Our target is a DUF4352 domain-containing protein, with this sequence: MAAQDVAIARDAALTAGYAFSDALGGFRITAMSGLGTRTDPIRLDQQVFSATPSTLVIRATKPINPFAHPKTHATGTLHFDITISNASGLPWTGAEFELQELLGKASVYGDGLSFDQRRTGNYQTVSDRFSDSRQDFEPYDRILFHEGFVDPGETVSFRFLITDLTPAPLFYIQFDPRIPAS

Our starting minibinder is this: QDEDEESEENEERLKKLEKNLLEALEYFEEFLKNPHKMDPDDREENFEILIYRIVKYIFLIEFVKNGGNDYDDFFDDMDELYRRLLRLFRR

Computed backbone of the complex, before any changes:
Amino acid sequence: MAAQDVAIARDAALTAGYAFSDALGGFRITAMSGLGTRTDPIRLDQQVFSATPSTLVIRATKPINPFAHPKTHATGTLHFDITISNASGLPWTGAEFELQELLGKASVYGDGLSFDQRRTGNYQTVSDRFSDSRQDFEPYDRILFHEGFVDPGETVSFRFLITDLTPAPLFYIQFDPRIPAS
Amino acid sequence: QDEDEESEENEERLKKLEKNLLEALEYFEEFLKNPHKMDPDDREENFEILIYRIVKYIFLIEFVKNGGNDYDDFFDDMDELYRRLLRLFRR
């Protein structure tokens, strides 16, 4: 237990009862903070080096309890405010996020893990450079942000909510930028 | 894909969804009994999420039972039930 916790801490950024890792490559986490609550979201700064998909690894590092507080438990409710620097050398015309419980395989059929799909009452799914988003890819847990541009050297932010009332101890978020058709 | 394999995957999905629904209901019951155990800053959001997840699991169980076919307003109907229950429990 202690050795596993130390190994996770050495390889990952820790907050909100989770470890966040760029170990799969293609991007680098440059800053992270926040408890993952509505008023204190996980602020995750990244630098993405390629227009090919990159995958964030997310692992629970504290006991799982949806009724507890993120200071002491992994609650399965994670508000994200992700800021990405476009170091890919290509402009982006869209950006897709995909949830995965198994690496490389989209979460489907209402697995416990999901992007929040409520349409009223809360800011849930927005970007500062993409004016529109779609989540009509059911059964797959995906958000496509579109109607915008992110040129090389620019940054873009994304806000969304992930929920899982019986949280998986390990899951992934794939980021897949869209490039202009030639 | 083989229909027998897809049917077995849907059956497995149903068991997972039903388990998740029961767990969500257990947590919702605990929340109703002891709402002040939760941090005040998180209490309202967790209440909203618990209701939403319960509604979502009910609708997704029906989705899987129908072979993964949804109708055009499926998620709109789910959201409307969520909003109605939220209003009911906030009284």

Every structure and binding change I describe is a computer prediction, not an observation.

The first trial makes two swaps in the binder, N46L and Y71W, and the way I see it, they are a predicted gain for binding. On helix 2, N46 only grazes the target, whereas leucine rests against the target's F67. On helix 3, Y71 has no steady partner, whereas tryptophan reaches the target's E138. The added nonpolar contact plausibly outweighs what the binder's D39 and L50 lose, though I can't divide the credit. This design becomes the incumbent, our best so far.

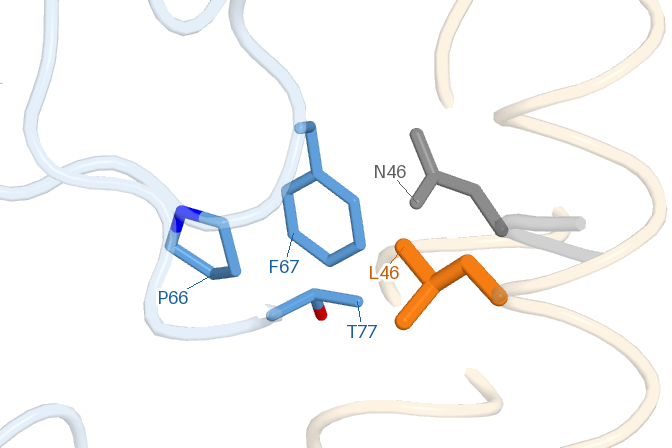
Here is N46L beside the target's P66, F67 and T77, with the old side chain gray, the new one orange and target residues blue. Throughout, dashed lines are the polar contacts of just the one model drawn; only those that persist from model to model count as bonds in the text.

With I49H and R53T, both on helix 2, predicted binding weakens. R53 hydrogen-bonds to the target's G112 and T163, and the shorter threonine does neither. H49 still touches the target's T163, but puts a polar ring beside its nonpolar L165. Either swap could be responsible, and the incumbent stays.

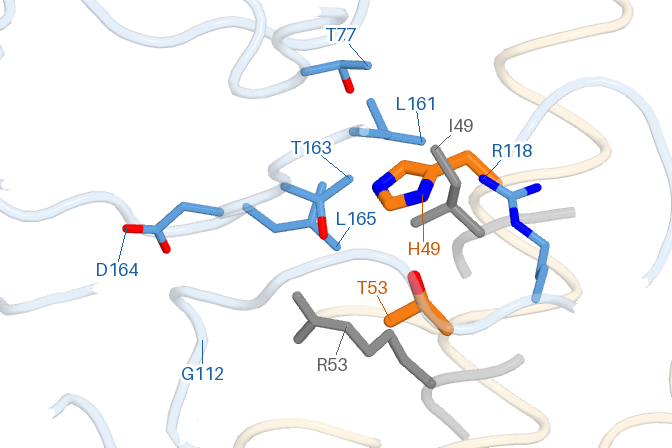
R53T and I49H appear with the target's G112, T163 and L165.

For K16N, Y27R and Y82F, the computed effect on binding is null. R27 keeps tyrosine's hydrogen bond to the target's L165 backbone but gives up its packing. F82 stays against the target's R118 without the hydrogen bond, and N16 hardly engages. A new bond from the binder's K56 to the target's S114 may compensate. We keep none of these.

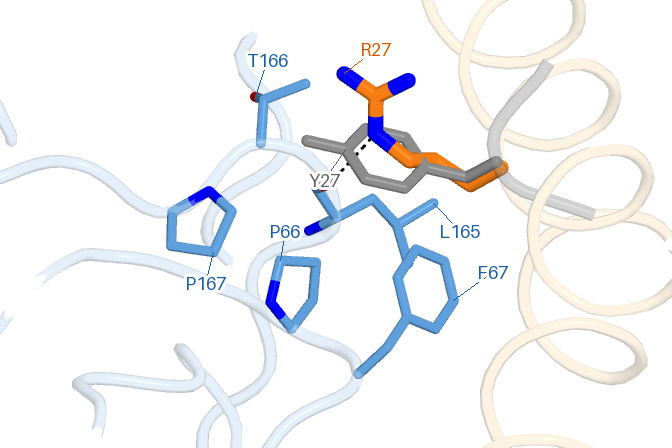
Y27R is shown near the target's P66, F67 and L165.

As I read the prediction, Y27N with F75L is a non-event for binding. Both side chains shrink: N27 retains only the target's F67, and L75 just brushes its R119. Neither ring seems essential at this stage, and the incumbent stands.

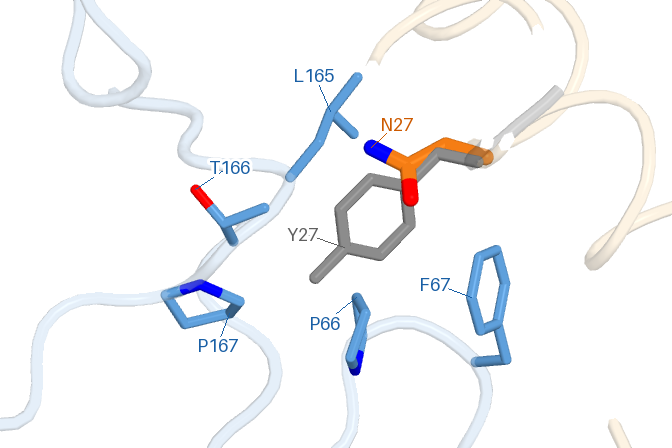
Here is Y27N with the target's P66, F67 and L165.

With E45Q and W71R, modelled binding holds steady. Glutamine preserves the hydrogen bond to the target's H79, which suggests that this bond needs no charge. R71 loses tryptophan's contact with the target's E138, but the binder's F63 picks that residue up. The incumbent is unchanged.

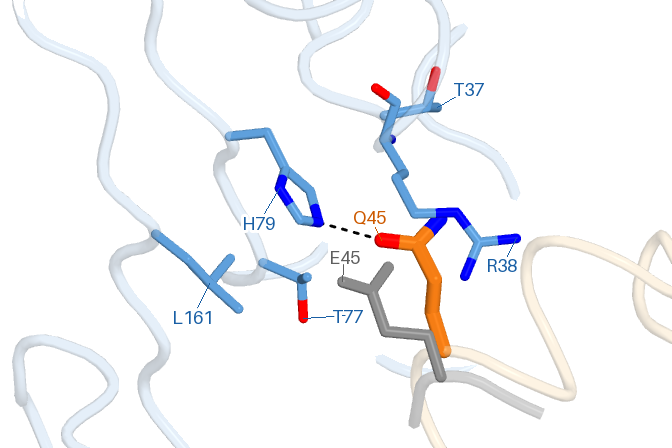
E45Q sits beside the target's R38 and H79.

For F31L and Y52F, the predicted effect on binding is favorable. L31, on helix 1, still meets the target's F67, and F52, on helix 2, still lies against its Q117 and R118. Those unchanged partners explain little. The benefit may arise elsewhere, as the binder's K37, K56 and W71 gain contacts with the target's F67, S114 and Y109, respectively. Both swaps enter the incumbent.

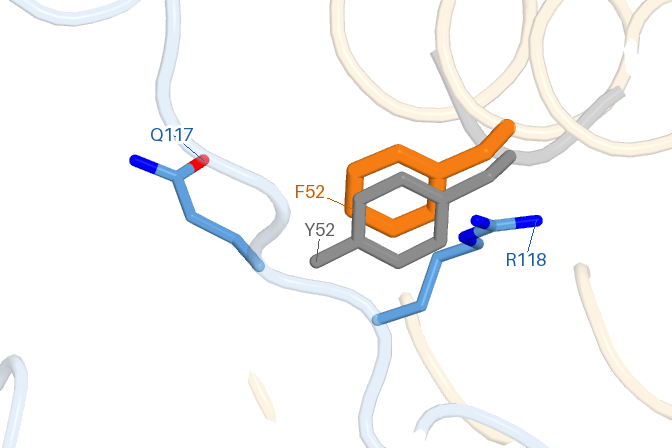
Y52F is drawn with the target's Q117 and R118.

To my eye, E30Q, D41E and F75R add up to no change in predicted binding. Q30 stays on the target's F67, and the longer E41 reaches its R38 to form a salt bridge. R75 bonds to the target's Q117 backbone, but leaves its Y109 and brings positive charge close to its R119. Gains and losses may cancel, and we keep the incumbent.

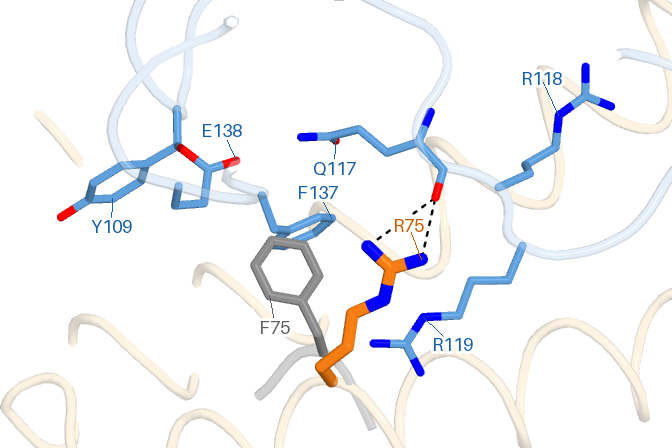
F75R appears among the target's Y109, Q117 and R119.

With L31R and F52T, predicted binding weakens sharply. The binder can no longer be placed reliably, so I have no new contacts to describe. My inference is that a charge beside the target's F67, the loss of the ring against its Q117 and R118, or both, undermine the fit. We discard the pair.

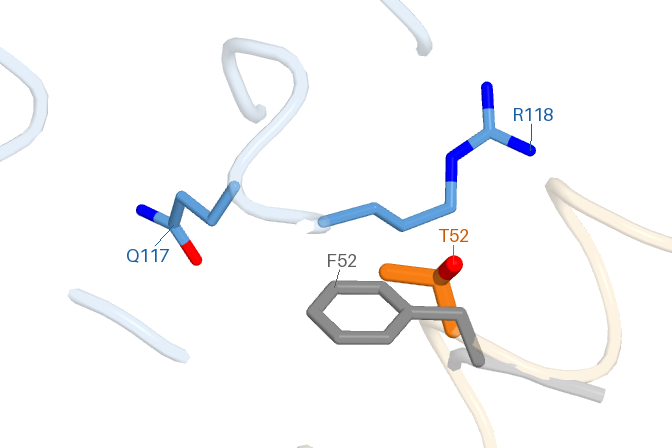
F52T is laid onto the incumbent's pose, by the target's Q117 and R118.

For L17N, L31I and M38F, the computed effect on binding is strongly unfavorable. N17 nearly lets go of the target's G110. In the binder's loop, F38 keeps hold of the target's F67, but binder positions 31, 37 and 46 all lose it. Thinner nonpolar packing is a likely cause, and the incumbent remains.

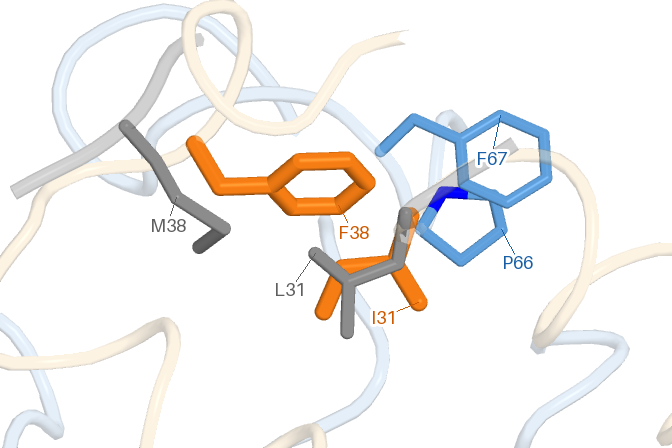
M38F and L31I are shown with the target's P66 and F67.

The way I see it, Y27F with L46F is a predicted non-event for binding. F27 keeps all of tyrosine's partners, so the hydroxyl looks dispensable. F46 extends to the target's L165, while the binder's L31 loses the target's F67, perhaps an even trade. Neither swap goes forward.

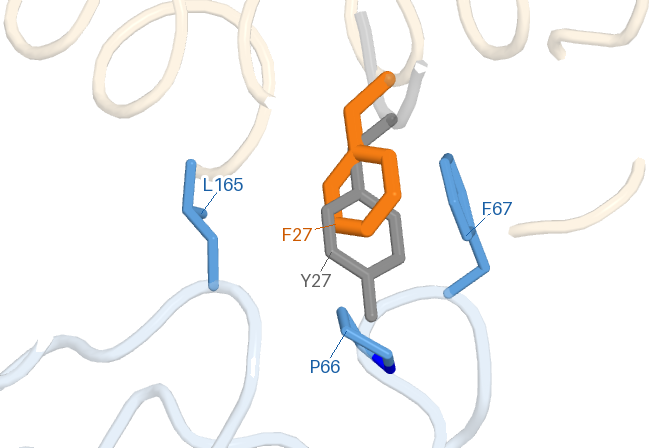
Here is Y27F against the target's P66, F67 and L165.

With Y27L, D41E and R53A, predicted binding improves. L27 keeps just the target's F67, and E41 again forms the salt bridge to its R38 that aspartate lacks. A53 gives up arginine's hydrogen bonds to the target's G112 and T163, so those bonds appear expendable here. Perhaps they barely repay the cost of stripping water from arginine. No swap is tested alone, and all three join the incumbent.

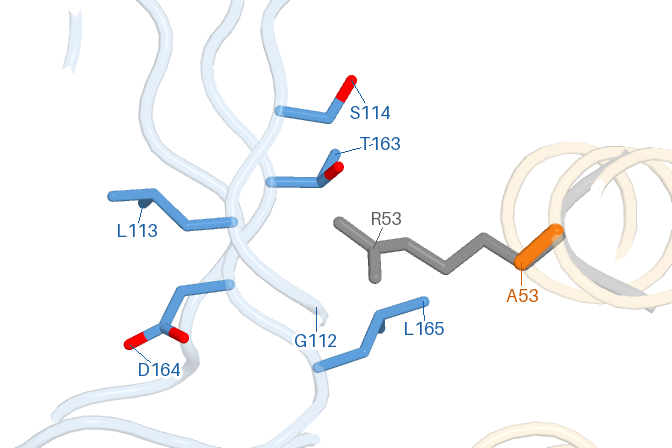
R53A is drawn near the target's G112, T163 and L165.

For E23H and E30Q, both on helix 1, the modelled effect on binding is null. E23 only skims the target's T166, while histidine hydrogen-bonds to its L165 backbone. Q30 touches the target's F67 just as glutamate does. The new bond may simply replace one to water, and the incumbent stays.

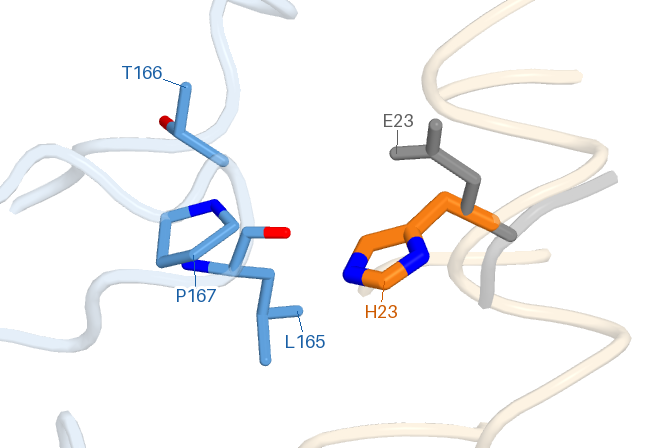
E23H appears beside the target's L165 and T166.

I read L31Q, L60Y and R83Y as a predicted loss for binding. Y60 stays on the target's Y109 and bonds to its Q117, but the binder's W71 and K56 lose those respective partners. Y83, like arginine, bonds to the target's T120, while Q31 puts a polar amide against its F67. I suspect that mismatch or the displaced contacts. We drop all three.

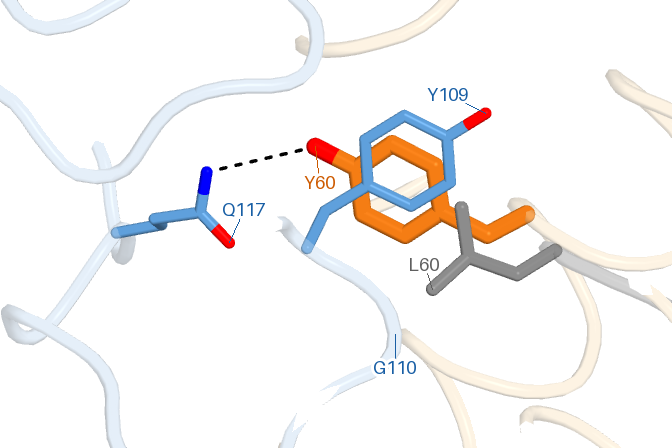
L60Y is shown with the target's Y109, G110 and Q117.

With F75Y, D79S and Y82M, all on helix 3, computed binding weakens greatly. Y75 keeps most of phenylalanine's packing. Serine, however, loses D79's hydrogen bonds to the target's R119 backbone and T120, and methionine loses Y82's hold on its R118. The salt bridge from the binder's D76 to the target's R119 goes too. Dismantling this polar network probably does the damage, and the incumbent stands.

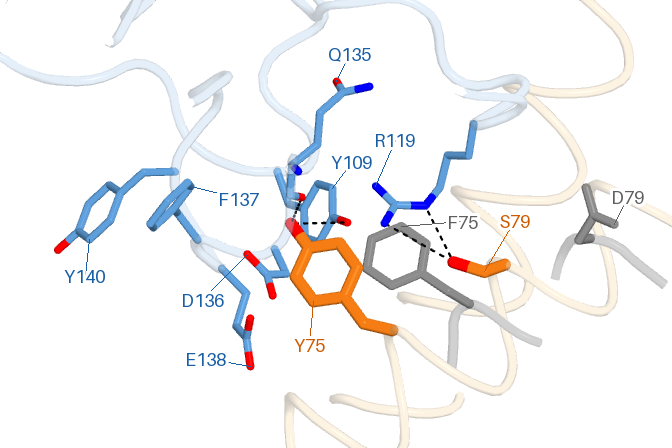
F75Y and D79S appear with the target's Y109, R119 and E138.

For I49G and Y82K, the predicted effect on binding is heavily unfavorable. Glycine removes the packing against the target's T77 and T163, and may loosen helix 2. K82 still touches the target's R118, but loses the hydrogen bond and sets a positive charge near its R119. Either could hurt, and neither is kept.

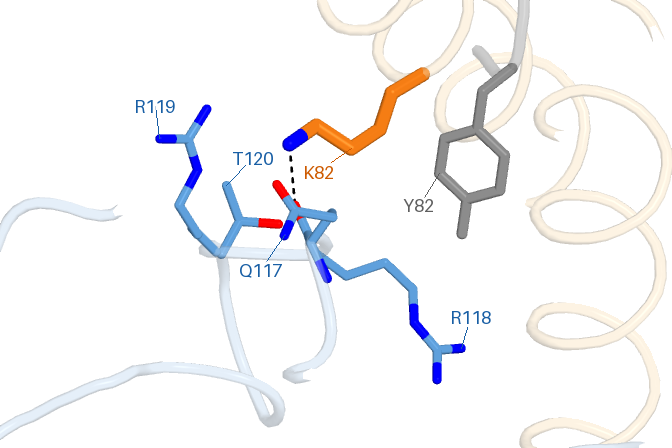
Here is Y82K near the target's R118 and R119.

As I see it, D42T with L46F is a large predicted loss for binding. No trustworthy arrangement of the complex emerges. In the incumbent, which we retain, D42 only grazes the target's H69, and L46 rests on its P66 and F67. Since L46F is tolerated alongside Y27F, I suspect either D42T or a poorer fit for the ring in this changed background.

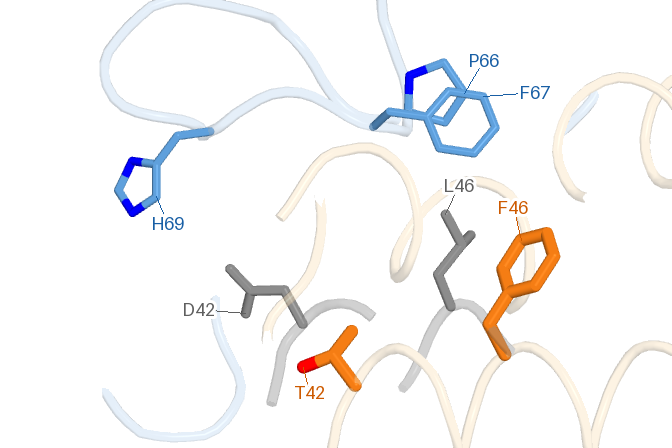
L46F and D42T are laid onto the incumbent's pose, near the target's P66, F67 and H69.

With L17Y and F52Q, modelled binding falls steeply. Y17 still meets the target's G110, while Q52 keeps its R118 but loses its Q117. A flat ring may cover those long side chains better, though so small a contact change hardly explains so large a drop. The incumbent holds.

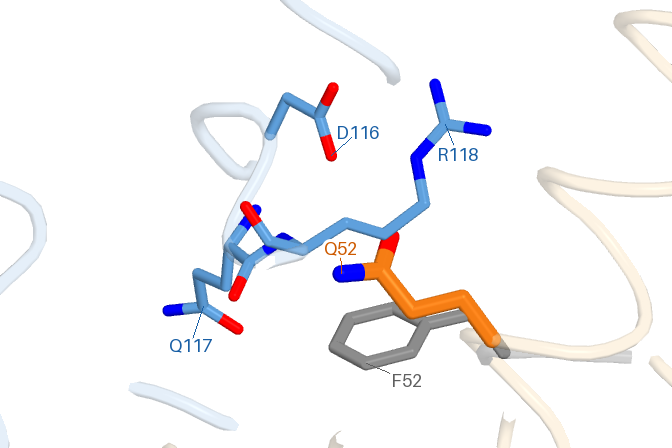
F52Q sits beside the target's Q117 and R118.

For L17V and L31W, the computed effect on binding is strongly unfavorable, and the binder's placement is too uncertain to read contacts. The incumbent's two leucines touch the target's G110 and F67, respectively. Valine may be too short, or tryptophan too bulky, and we keep the leucines.

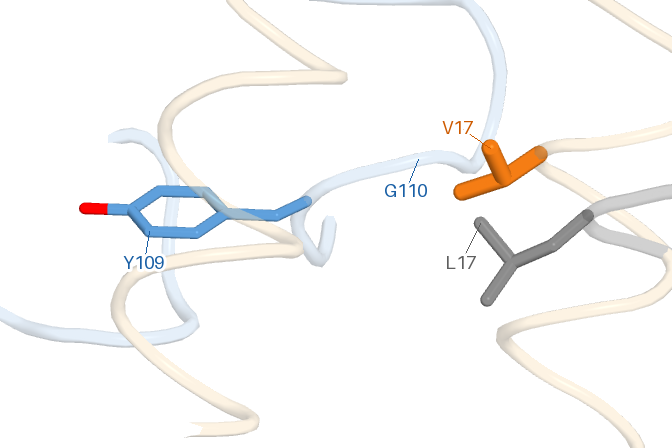
L17V is laid onto the incumbent's pose, by the target's Y109 and G110.

Our best design therefore carries Y27L, F31L, D41E, N46L, Y52F, R53A and Y71W. It is predicted to bind far better than the start, with a confidently modelled interface.

Here is its sequence: QDEDEESEENEERLKKLEKNLLEALELFEELLKNPHKMDPEDREELFEILIFAIVKYIFLIEFVKNGGNDWDDFFDDMDELYRRLLRLFRR

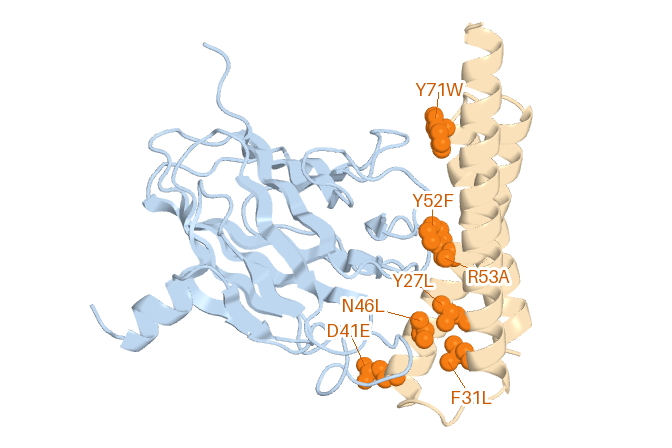
The whole complex shows the target in pale blue and the binder in pale orange, with side chains that differ from the start as orange spheres.

So what does this target want? Because the swaps come in groups, my advice on single positions is inference. The predictions favor a nonpolar cluster around the target's F67, made from the binder's L27, L31, M38 and L46, with position 27 the most forgiving. They also favor the binder's L17 against the target's G110, I49 against its T77 and T163, F52 across its Q117 and R118, and W71 and F75 by its Y109 and E138.

For polar contacts, they favor acids at binder positions 41, 48 and 76, facing the target's R38, R118 and R119. They retain hydrogen bonds from the binder's E45 to the target's H79, K56 to its S114 and Q117, and D79 and Y82 to its loop from R118 to T120. At binder position 53, alanine can suffice.

The predictions argue against polar or very bulky residues at binder position 31, polar replacements for the ring at 52, glycine or histidine at 49, and stripping the hydrogen bonds from 79 and 82 together. Added positive charge near the target's R119 brings no predicted benefit.